A tryptophan, set on a helix among leucines and flanked by charged side chains, marked the site that this nanobody covered on DNA polymerase III subunit psi from Ferrimonas balearica. Nothing was measured at the bench: every structure and every change in binding was computed.

The target sequence: MTTLTPRQQAALEQMGIRPVALRRPKVPLALIHPADMALEQTQLARDLLLLLEQSLEQCPVAHSENEMPAHRYWVMGTPRPGSATHLFTPRLDKPLSVDDKRRIWRSLQRWL

The starting nanobody: QVQLVESGGGVVQPGRSLRLSCAASGFGSEYLLEGWYRQAPGKQRELVAYINYDSSIIRYADSVKGRFTISRDNSKNTMYLQMNSLKPEDTAVYYCARKDFLLLNPMYWGQGTQVTVSS

Here is the predicted structure of the unmutated complex.
Amino acid sequence: MTTLTPRQQAALEQMGIRPVALRRPKVPLALIHPADMALEQTQLARDLLLLLEQSLEQCPVAHSENEMPAHRYWVMGTPRPGSATHLFTPRLDKPLSVDDKRRIWRSLQRWL
Amino acid sequence: QVQLVESGGGVVQPGRSLRLSCAASGFGSEYLLEGWYRQAPGKQRELVAYINYDSSIIRYADSVKGRFTISRDNSKNTMYLQMNSLKPEDTAVYYCARKDFLLLNPMYWGQGTQVTVSS
């Protein structure tokens, strides 16, 4: 997806054309986590991202989906059933029960 | 601590085949995911393929689909990568990797085996 240059945008405005909303490119995966979670210090999150062919350095991070347009979202801290577009897990910077680990595995399998 | 040992790398001509093996020192659980990654000089490590414990989940990178086959022999605790129709673009160090979600272990990596495809 090509971003309009400032010159191109100015030309459209001079013509009275409201540009088709400049869409921020959708990223492949956005990470949604609680504000108090130190995501970058969470080795499990890094391992899972590597399995998803992503890295923490490449994924935008936000605290709500509204902040970041993406094709897929990994939402941490809100357990619920996942889907093709949403992976839900507990926060990964806290101890995980055996049941938590099993749920993470089942949810992740939908995306593998 | 699990150790992963790759073998089967080498130098081959384009169009030939190689079979890589990854022997692990410890068994994983039914929540095991293992795979092959590769890294060419100056590039980031990239996924080649992965497989879960009972072989019900298998994935390949688009660049290797139809040419490479991943498999597991649970009785030998060994994962394999059959690489057919090799191309110069497949030249890389190949690493096996393991993650077991029940054991909460870090992702384990082998030391790598060189595959070179050149005429």
């Amino acid at each position: 997806m090509t971003t309009l240059t400032p010159r191109q945008q100015a030309a459209l405005e001079q013509m009275g054309i409201r540009p088709v909303a400049l869409r921020r490119p959708k990223v492949p995966l956005a990470l949604i986590h609680p504000a108090d979670m130190a995501l970058e210090q969470t080795q499990l999150a890094r391992d899972l991202l590597l399995l998803l062919e992503q890295s923490l350095e490449q994924c935008p991070v936000a605290h709500s989906e509204n902040e970041m347009p993406a094709h897929r979202y990994w939402v941490m801290g809100t357990p619920r059933p996942g889907s093709a577009t949403h992976l839900f897990t507990p926060r990964l910077d806290k101890p995980l029960s055996v049941d938590d680990k099993r749920r993470i595995w089942r949810s992740l399998q939908r995306w593998l | 601590q699990v150790q992963l040992v790759e073998s089967g790398g080498g130098v081959v001509q384009p169009g030939r085949s190689l079979r890589l093996s990854c022997a692990a020192s410890g068994f994983g659980s039914e929540y095991l995911l293992e795979g092959w990654y590769r890294q060419a000089p100056g590039k980031q490590r990239e996924l080649v393929a992965y497989i879960n414990y009972d072989s019900s989940i298998i994935r390949y990178a688009d660049s290797v689909k139809g040419r490479f086959t991943i498999s597991r022999d649970n009785s030998k605790n060994t994962m394999y990568l059959q690489m057919n129709s090799l191309k110069p673009e497949d030249t890389a160090v190949y690493y096996c990797a393991r993650k077991d979600f029940l054991l909460l272990n870090p992702m384990y990596w082998g030391q790598g085996t060189q595959v070179t495809v050149s005429s």

Residues were numbered sequentially along each chain, without an antibody scheme. At the start, the binder's Y31, L33, N52 and F101 surrounded that tryptophan, W105, while its R59 and K99 formed salt bridges with the target's E53 and D47, respectively. Each round mutated the current lead, the best design up to that point.

Round 1 flagged F101W as probably looser than the starting design. In the binder's CDR3, F101 had rested against the target's L48, L51, W105 and L108. The tryptophan variant could not be placed reliably, so poor fit of the larger ring was only a guess. Phenylalanine stayed.

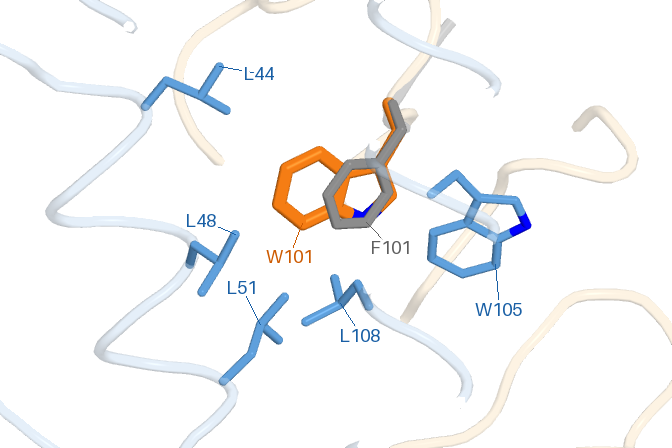
F101W near target L44, L48, L51, W105 and L108, with the old side chain gray, the new one orange and target residues blue. Throughout, dashed lines are the polar contacts of just the one model drawn; only those that persist from model to model count as bonds in the text.

The thing to know about K99L, in round 2, was that it greatly strengthened the predicted interaction. This CDR3 position traded its salt bridge with target D47 for light contact with target L48 and L51. Binder F101 also reached target I104, while binder L33 left target W105. Burying a charge is costly, so leucine may have suited these nonpolar surroundings better than even a paired lysine. This variant became the current lead.

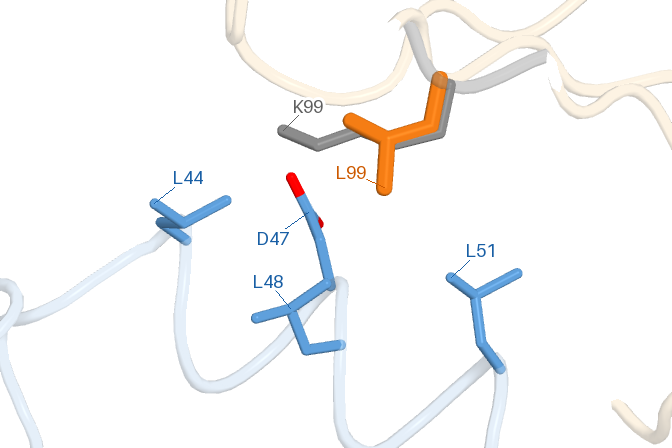
K99L beside target L44, D47, L48 and L51.

In round 3, the deal with F101L plus L104H was weaker predicted binding. Binder L101 kept the target's I104 and W105 but lost L48, L51 and L108. Further along CDR3, histidine made no lasting contact where leucine had met target L44 and K101. Either loss of nonpolar contact could have mattered, and neither mutation was kept.

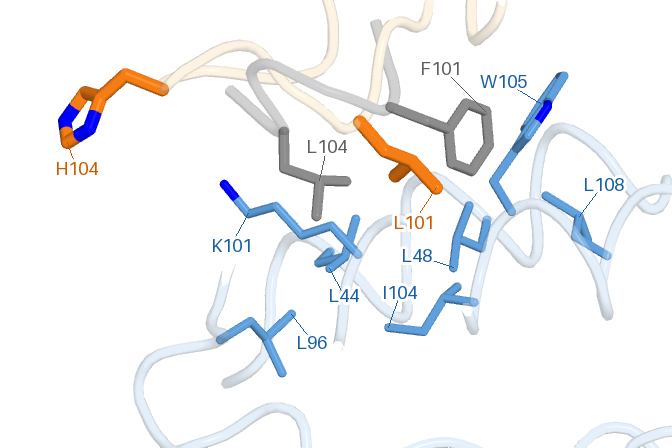
F101L and L104H among target L44, L48, K101, I104, W105 and L108.

Round 4 flagged L104P as probably looser than the current lead. Proline made a backbone hydrogen bond to target K101, but binder L102 lost its own, and the leucine's packing against target L44 and K101 disappeared. The short, rigid ring apparently could not replace leucine's reach.

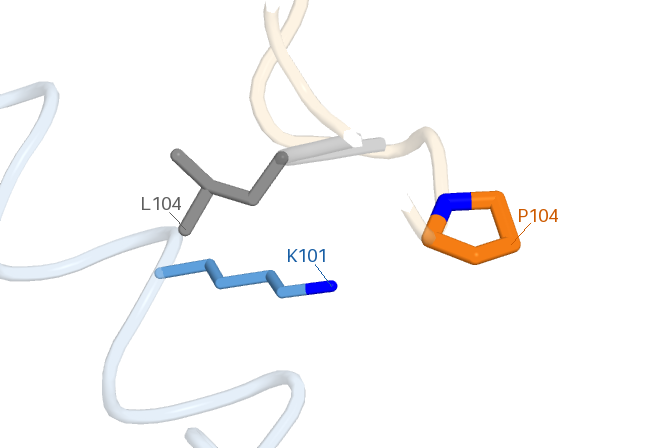
L104P near target K101, with the old binder overlaid on the new pose.

The thing to know about M107G in round 5 was that it weakened the modelled interaction. Glycine preserved this CDR3 position's backbone hydrogen bond to target D47 but lacked methionine's packing against target D47 and L51. That suggested the side chain contributed something beyond the bond.

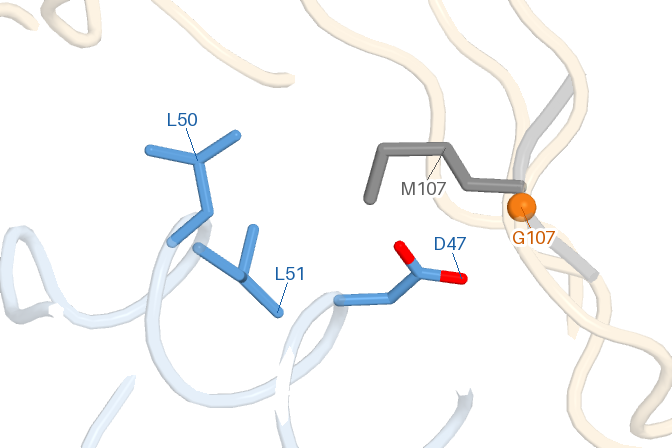
M107G beside target D47, L50 and L51.

With F101P in round 6, the story was much worse predicted binding. The phenylalanine had touched target L48, L51, I104, W105 and L108, and no trustworthy pose emerged for its replacement. Proline removes the aromatic ring and constrains the backbone, either of which might have unsettled CDR3.

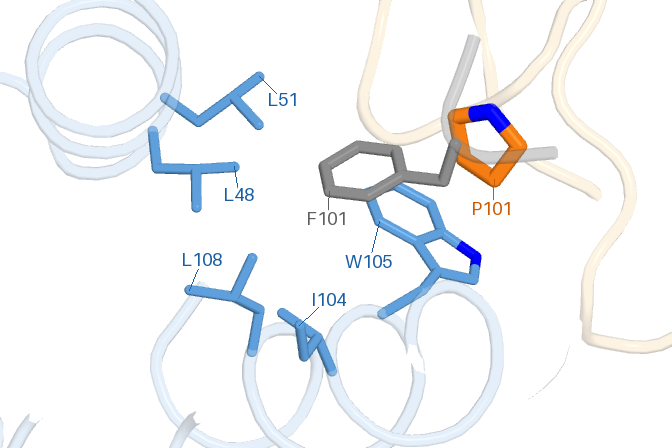
F101P with target L48, L51, I104, W105 and L108.

Round 7 marked R59K with L102W as probably looser than the current lead. In CDR2, lysine maintained the salt bridge to target E53. In CDR3, tryptophan leaned on target R102, replacing the leucine's backbone hydrogen bond to target K101, and binder L33 lost target L112. The cost could not be assigned to either mutation alone.

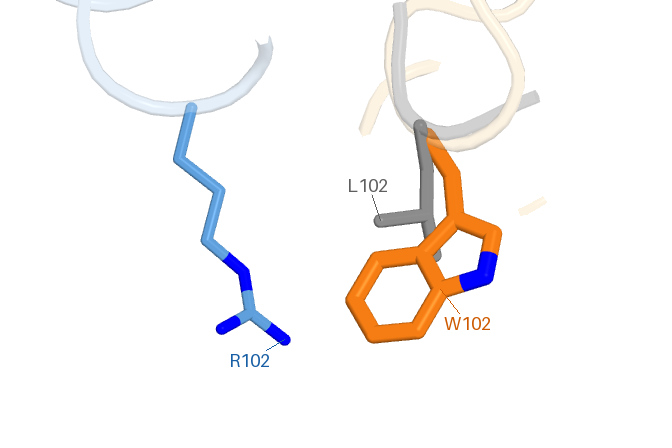
L102W next to target R102.

The point about F101W, retried in round 8 with K99L present, was that it sharply weakened the predicted interaction. Tryptophan kept the target's L48, I104 and W105, added L44 and K101, and hydrogen-bonded to the K101 backbone, but gave up L51 and L108. The contacts alone did not explain so large a drop; perhaps the bulkier ring fitted only with strain.

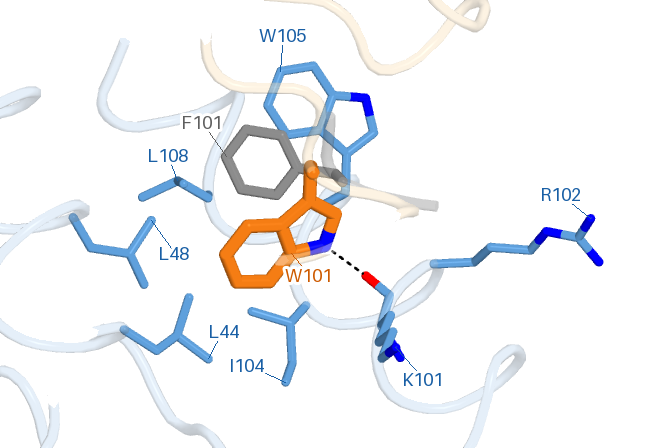
F101W among target L44, L48, K101, I104, W105 and L108.

Here was the deal with P106K in round 9: it was predicted to bind better. The CDR3 proline had grazed target Q43 and D47, and lysine only brushed D47. Elsewhere, binder Y37 gained a hydrogen bond to the backbone of target L50 and binder L104 reached target I104, although binder L102 lost its bond to target K101. Removing proline may have let the loop settle differently. P106K joined K99L in the current lead.

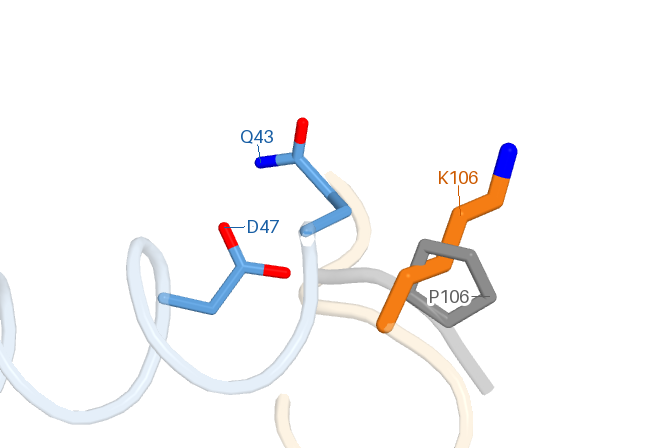
P106K near target Q43 and D47.

Round 10 flagged L104P as probably looser than this new lead. Leucine now lay against the target's L44, L96, K101 and I104, whereas proline held no stable contact. Binder Y31 gained a hydrogen bond to target R102, which apparently did not make up for the vacated patch.

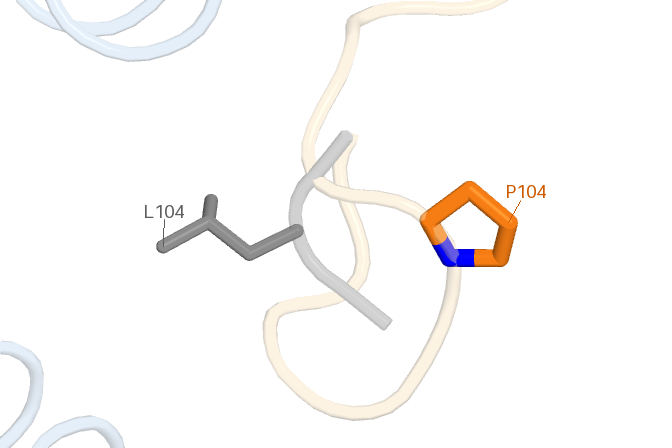
L104P, with the old binder superimposed on the new pose.

What stood out about M107H in round 11 was that it greatly weakened the computed interaction. Methionine had supplied packing and a backbone hydrogen bond at target D47, but the histidine variant had no dependable pose. A rigid, polar ring may have been a poor substitute for a flexible chain.

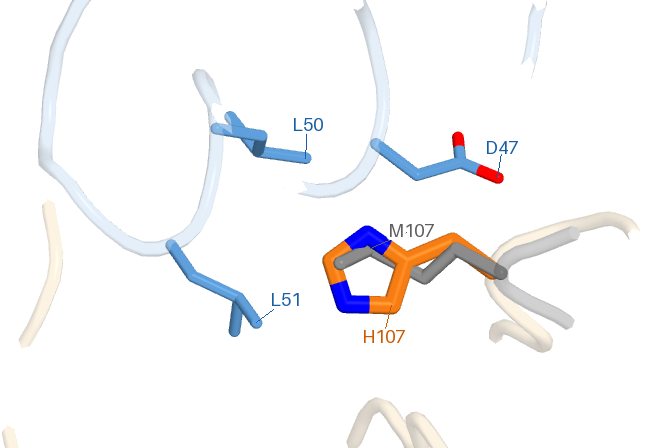
M107H with target D47, L50 and L51.

As for L104R in round 12, it was predicted to bind worse. Arginine retained none of leucine's hold on target L44, L96, K101 and I104, and binder L103 lost its backbone hydrogen bond to target K101. A positive charge was plausibly unwelcome on a nonpolar patch bordered by lysine.

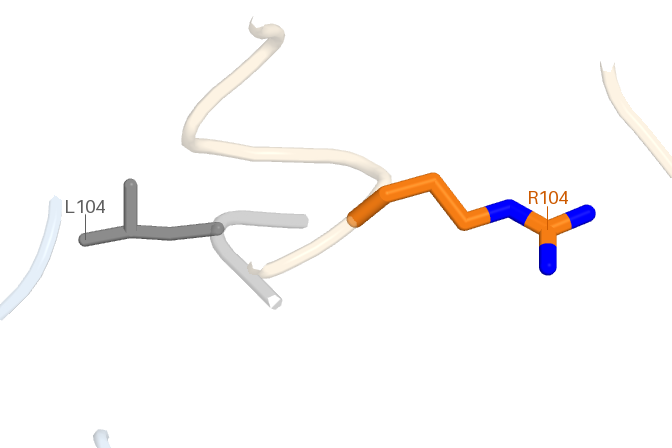
L104R, with the old binder overlaid on the new pose.

Round 13 flagged M107V as probably far looser than the current lead. With no reliable pose, the fate of methionine's contacts with target D47 was unknown. Valine branches close to the backbone, and taken with glycine and histidine, it hinted that an ill-fitting side chain here cost more than a missing one.

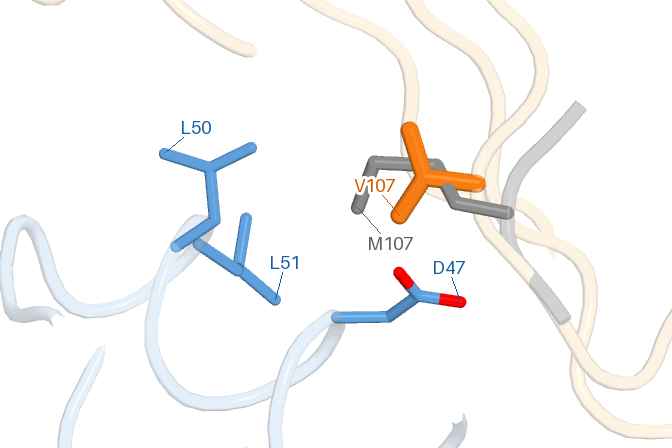
M107V alongside target D47, L50 and L51.

The thing to know about Y31D with L104P, in round 14, was that the pair severely weakened the predicted interaction. In CDR1, aspartate kept tyrosine's contact with target W105 and added a salt bridge to target R102. Proline again abandoned target L44, L96, K101 and I104. Its earlier results made it the likelier culprit, though this round did not separate the two.

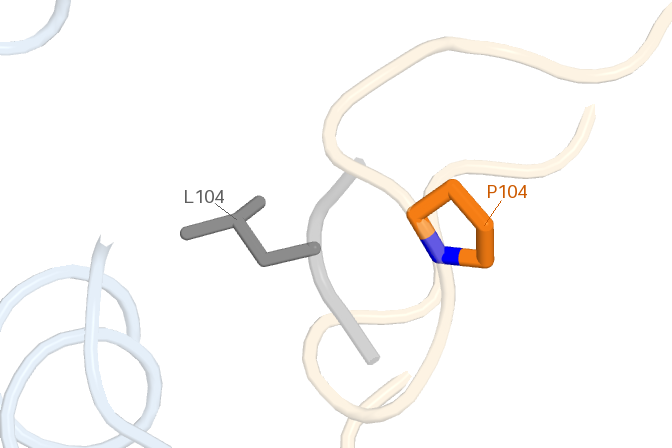
L104P, with the old binder laid over the new pose.

The deal with L32D in round 15 was about the same predicted binding. This CDR1 leucine had only skimmed target W105, and aspartate made no persistent contact. The position seemed peripheral despite some shifts elsewhere, and the current lead was unchanged.

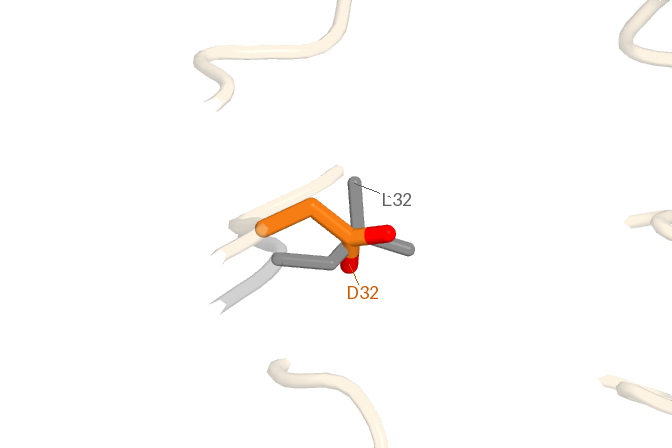
L32D in the binder, with no target residue close enough to draw.

Round 16 marked L99F with L102P as probably looser than the current lead. Both leucines had made only glancing contact. Phenylalanine now pressed against target L44, L48 and L51, and proline met target K101 with packing and a backbone hydrogen bond. In CDR2, however, Y50 lost target L51, and I57 lost target W105 and L112. Gains in one loop may have come at another's expense.

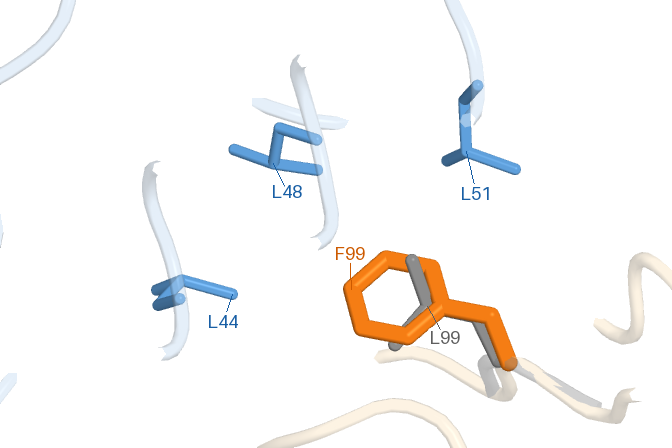
L99F beside target L44, L48 and L51.

The point about Y31D with N105D, in round 17, was that together they strengthened the predicted interaction. Binder D31 lay against target W105 as tyrosine had, and also hydrogen-bonded to it, as a carboxylate can with the indole NH. CDR3 position 105 just grazed target L44 before and after. Binder Y37 lost its bond to target L50, and binder I57 slipped off target W105. The new hydrogen bond offered a plausible explanation, but neither mutation was tested alone. Both entered the current lead.

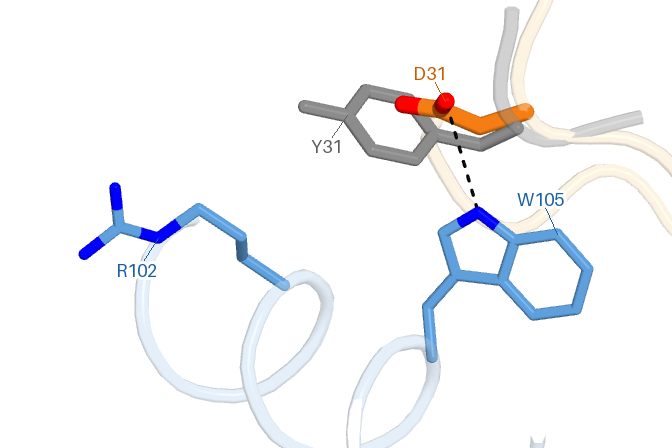
Y31D near target R102 and W105.

With L33V plus K106E in round 18, the story was far worse predicted binding. The shorter valine in CDR1 kept target L51 and W105 but no longer reached L112, and binder L104 lost target L96. Glutamate, like lysine, sat at the edge of target D47, now bringing like charges together. Lost packing and repulsion could both have contributed.

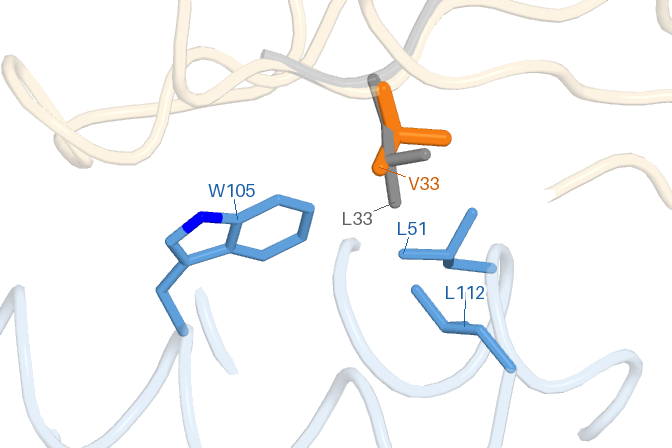
L33V with target L51, W105 and L112.

Round 19 flagged L104P as probably much looser than the current lead. Leucine's contacts with target L44, L96, K101 and I104 shrank to a faint touch on K101. Binder F101 lost target L108, and binder D31 exchanged its hydrogen bond to target W105 for a salt bridge with target R102, suggesting that the disturbance spread beyond CDR3.

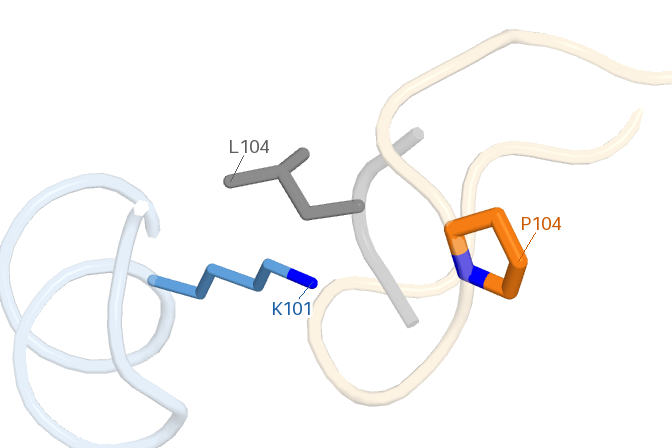
L104P beside target K101, with the old binder superimposed on the new pose.

The best design overall came from round 17. It carried Y31D, K99L, N105D and P106K, had a confidently modelled interface, and was predicted to bind far better than the start.

Its sequence: QVQLVESGGGVVQPGRSLRLSCAASGFGSEDLLEGWYRQAPGKQRELVAYINYDSSIIRYADSVKGRFTISRDNSKNTMYLQMNSLKPEDTAVYYCARLDFLLLDKMYWGQGTQVTVSS

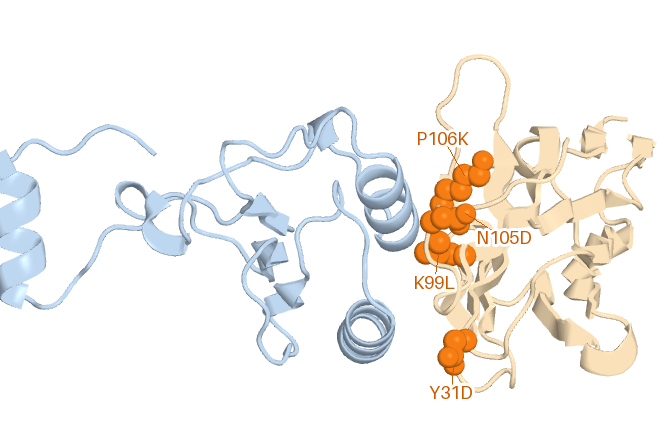
The whole final complex, with the target pale blue, the binder pale orange and side chains that differ from the start as orange spheres.

For this target, the predictions favored a nonpolar CDR3 core: binder F101 against the target's L48, I104, W105 and L108, binder L104 against its L44, L96, K101 and I104, and flexible binder M107 with a backbone bond to its D47. They preferred leucine to lysine at binder position 99, even at the price of a salt bridge, and lysine to proline at 106. Aspartates at 31 and 105 were favored as a pair. Around the core, binder L33 spanned target L51, W105 and L112, framework Y37 and W109 covered target L50, and binder R59 paired with target E53. On the binder, the predictions argued against resizing or removing the ring at 101, placing proline or arginine at 104, and exchanging methionine at 107 for glycine, histidine or valine.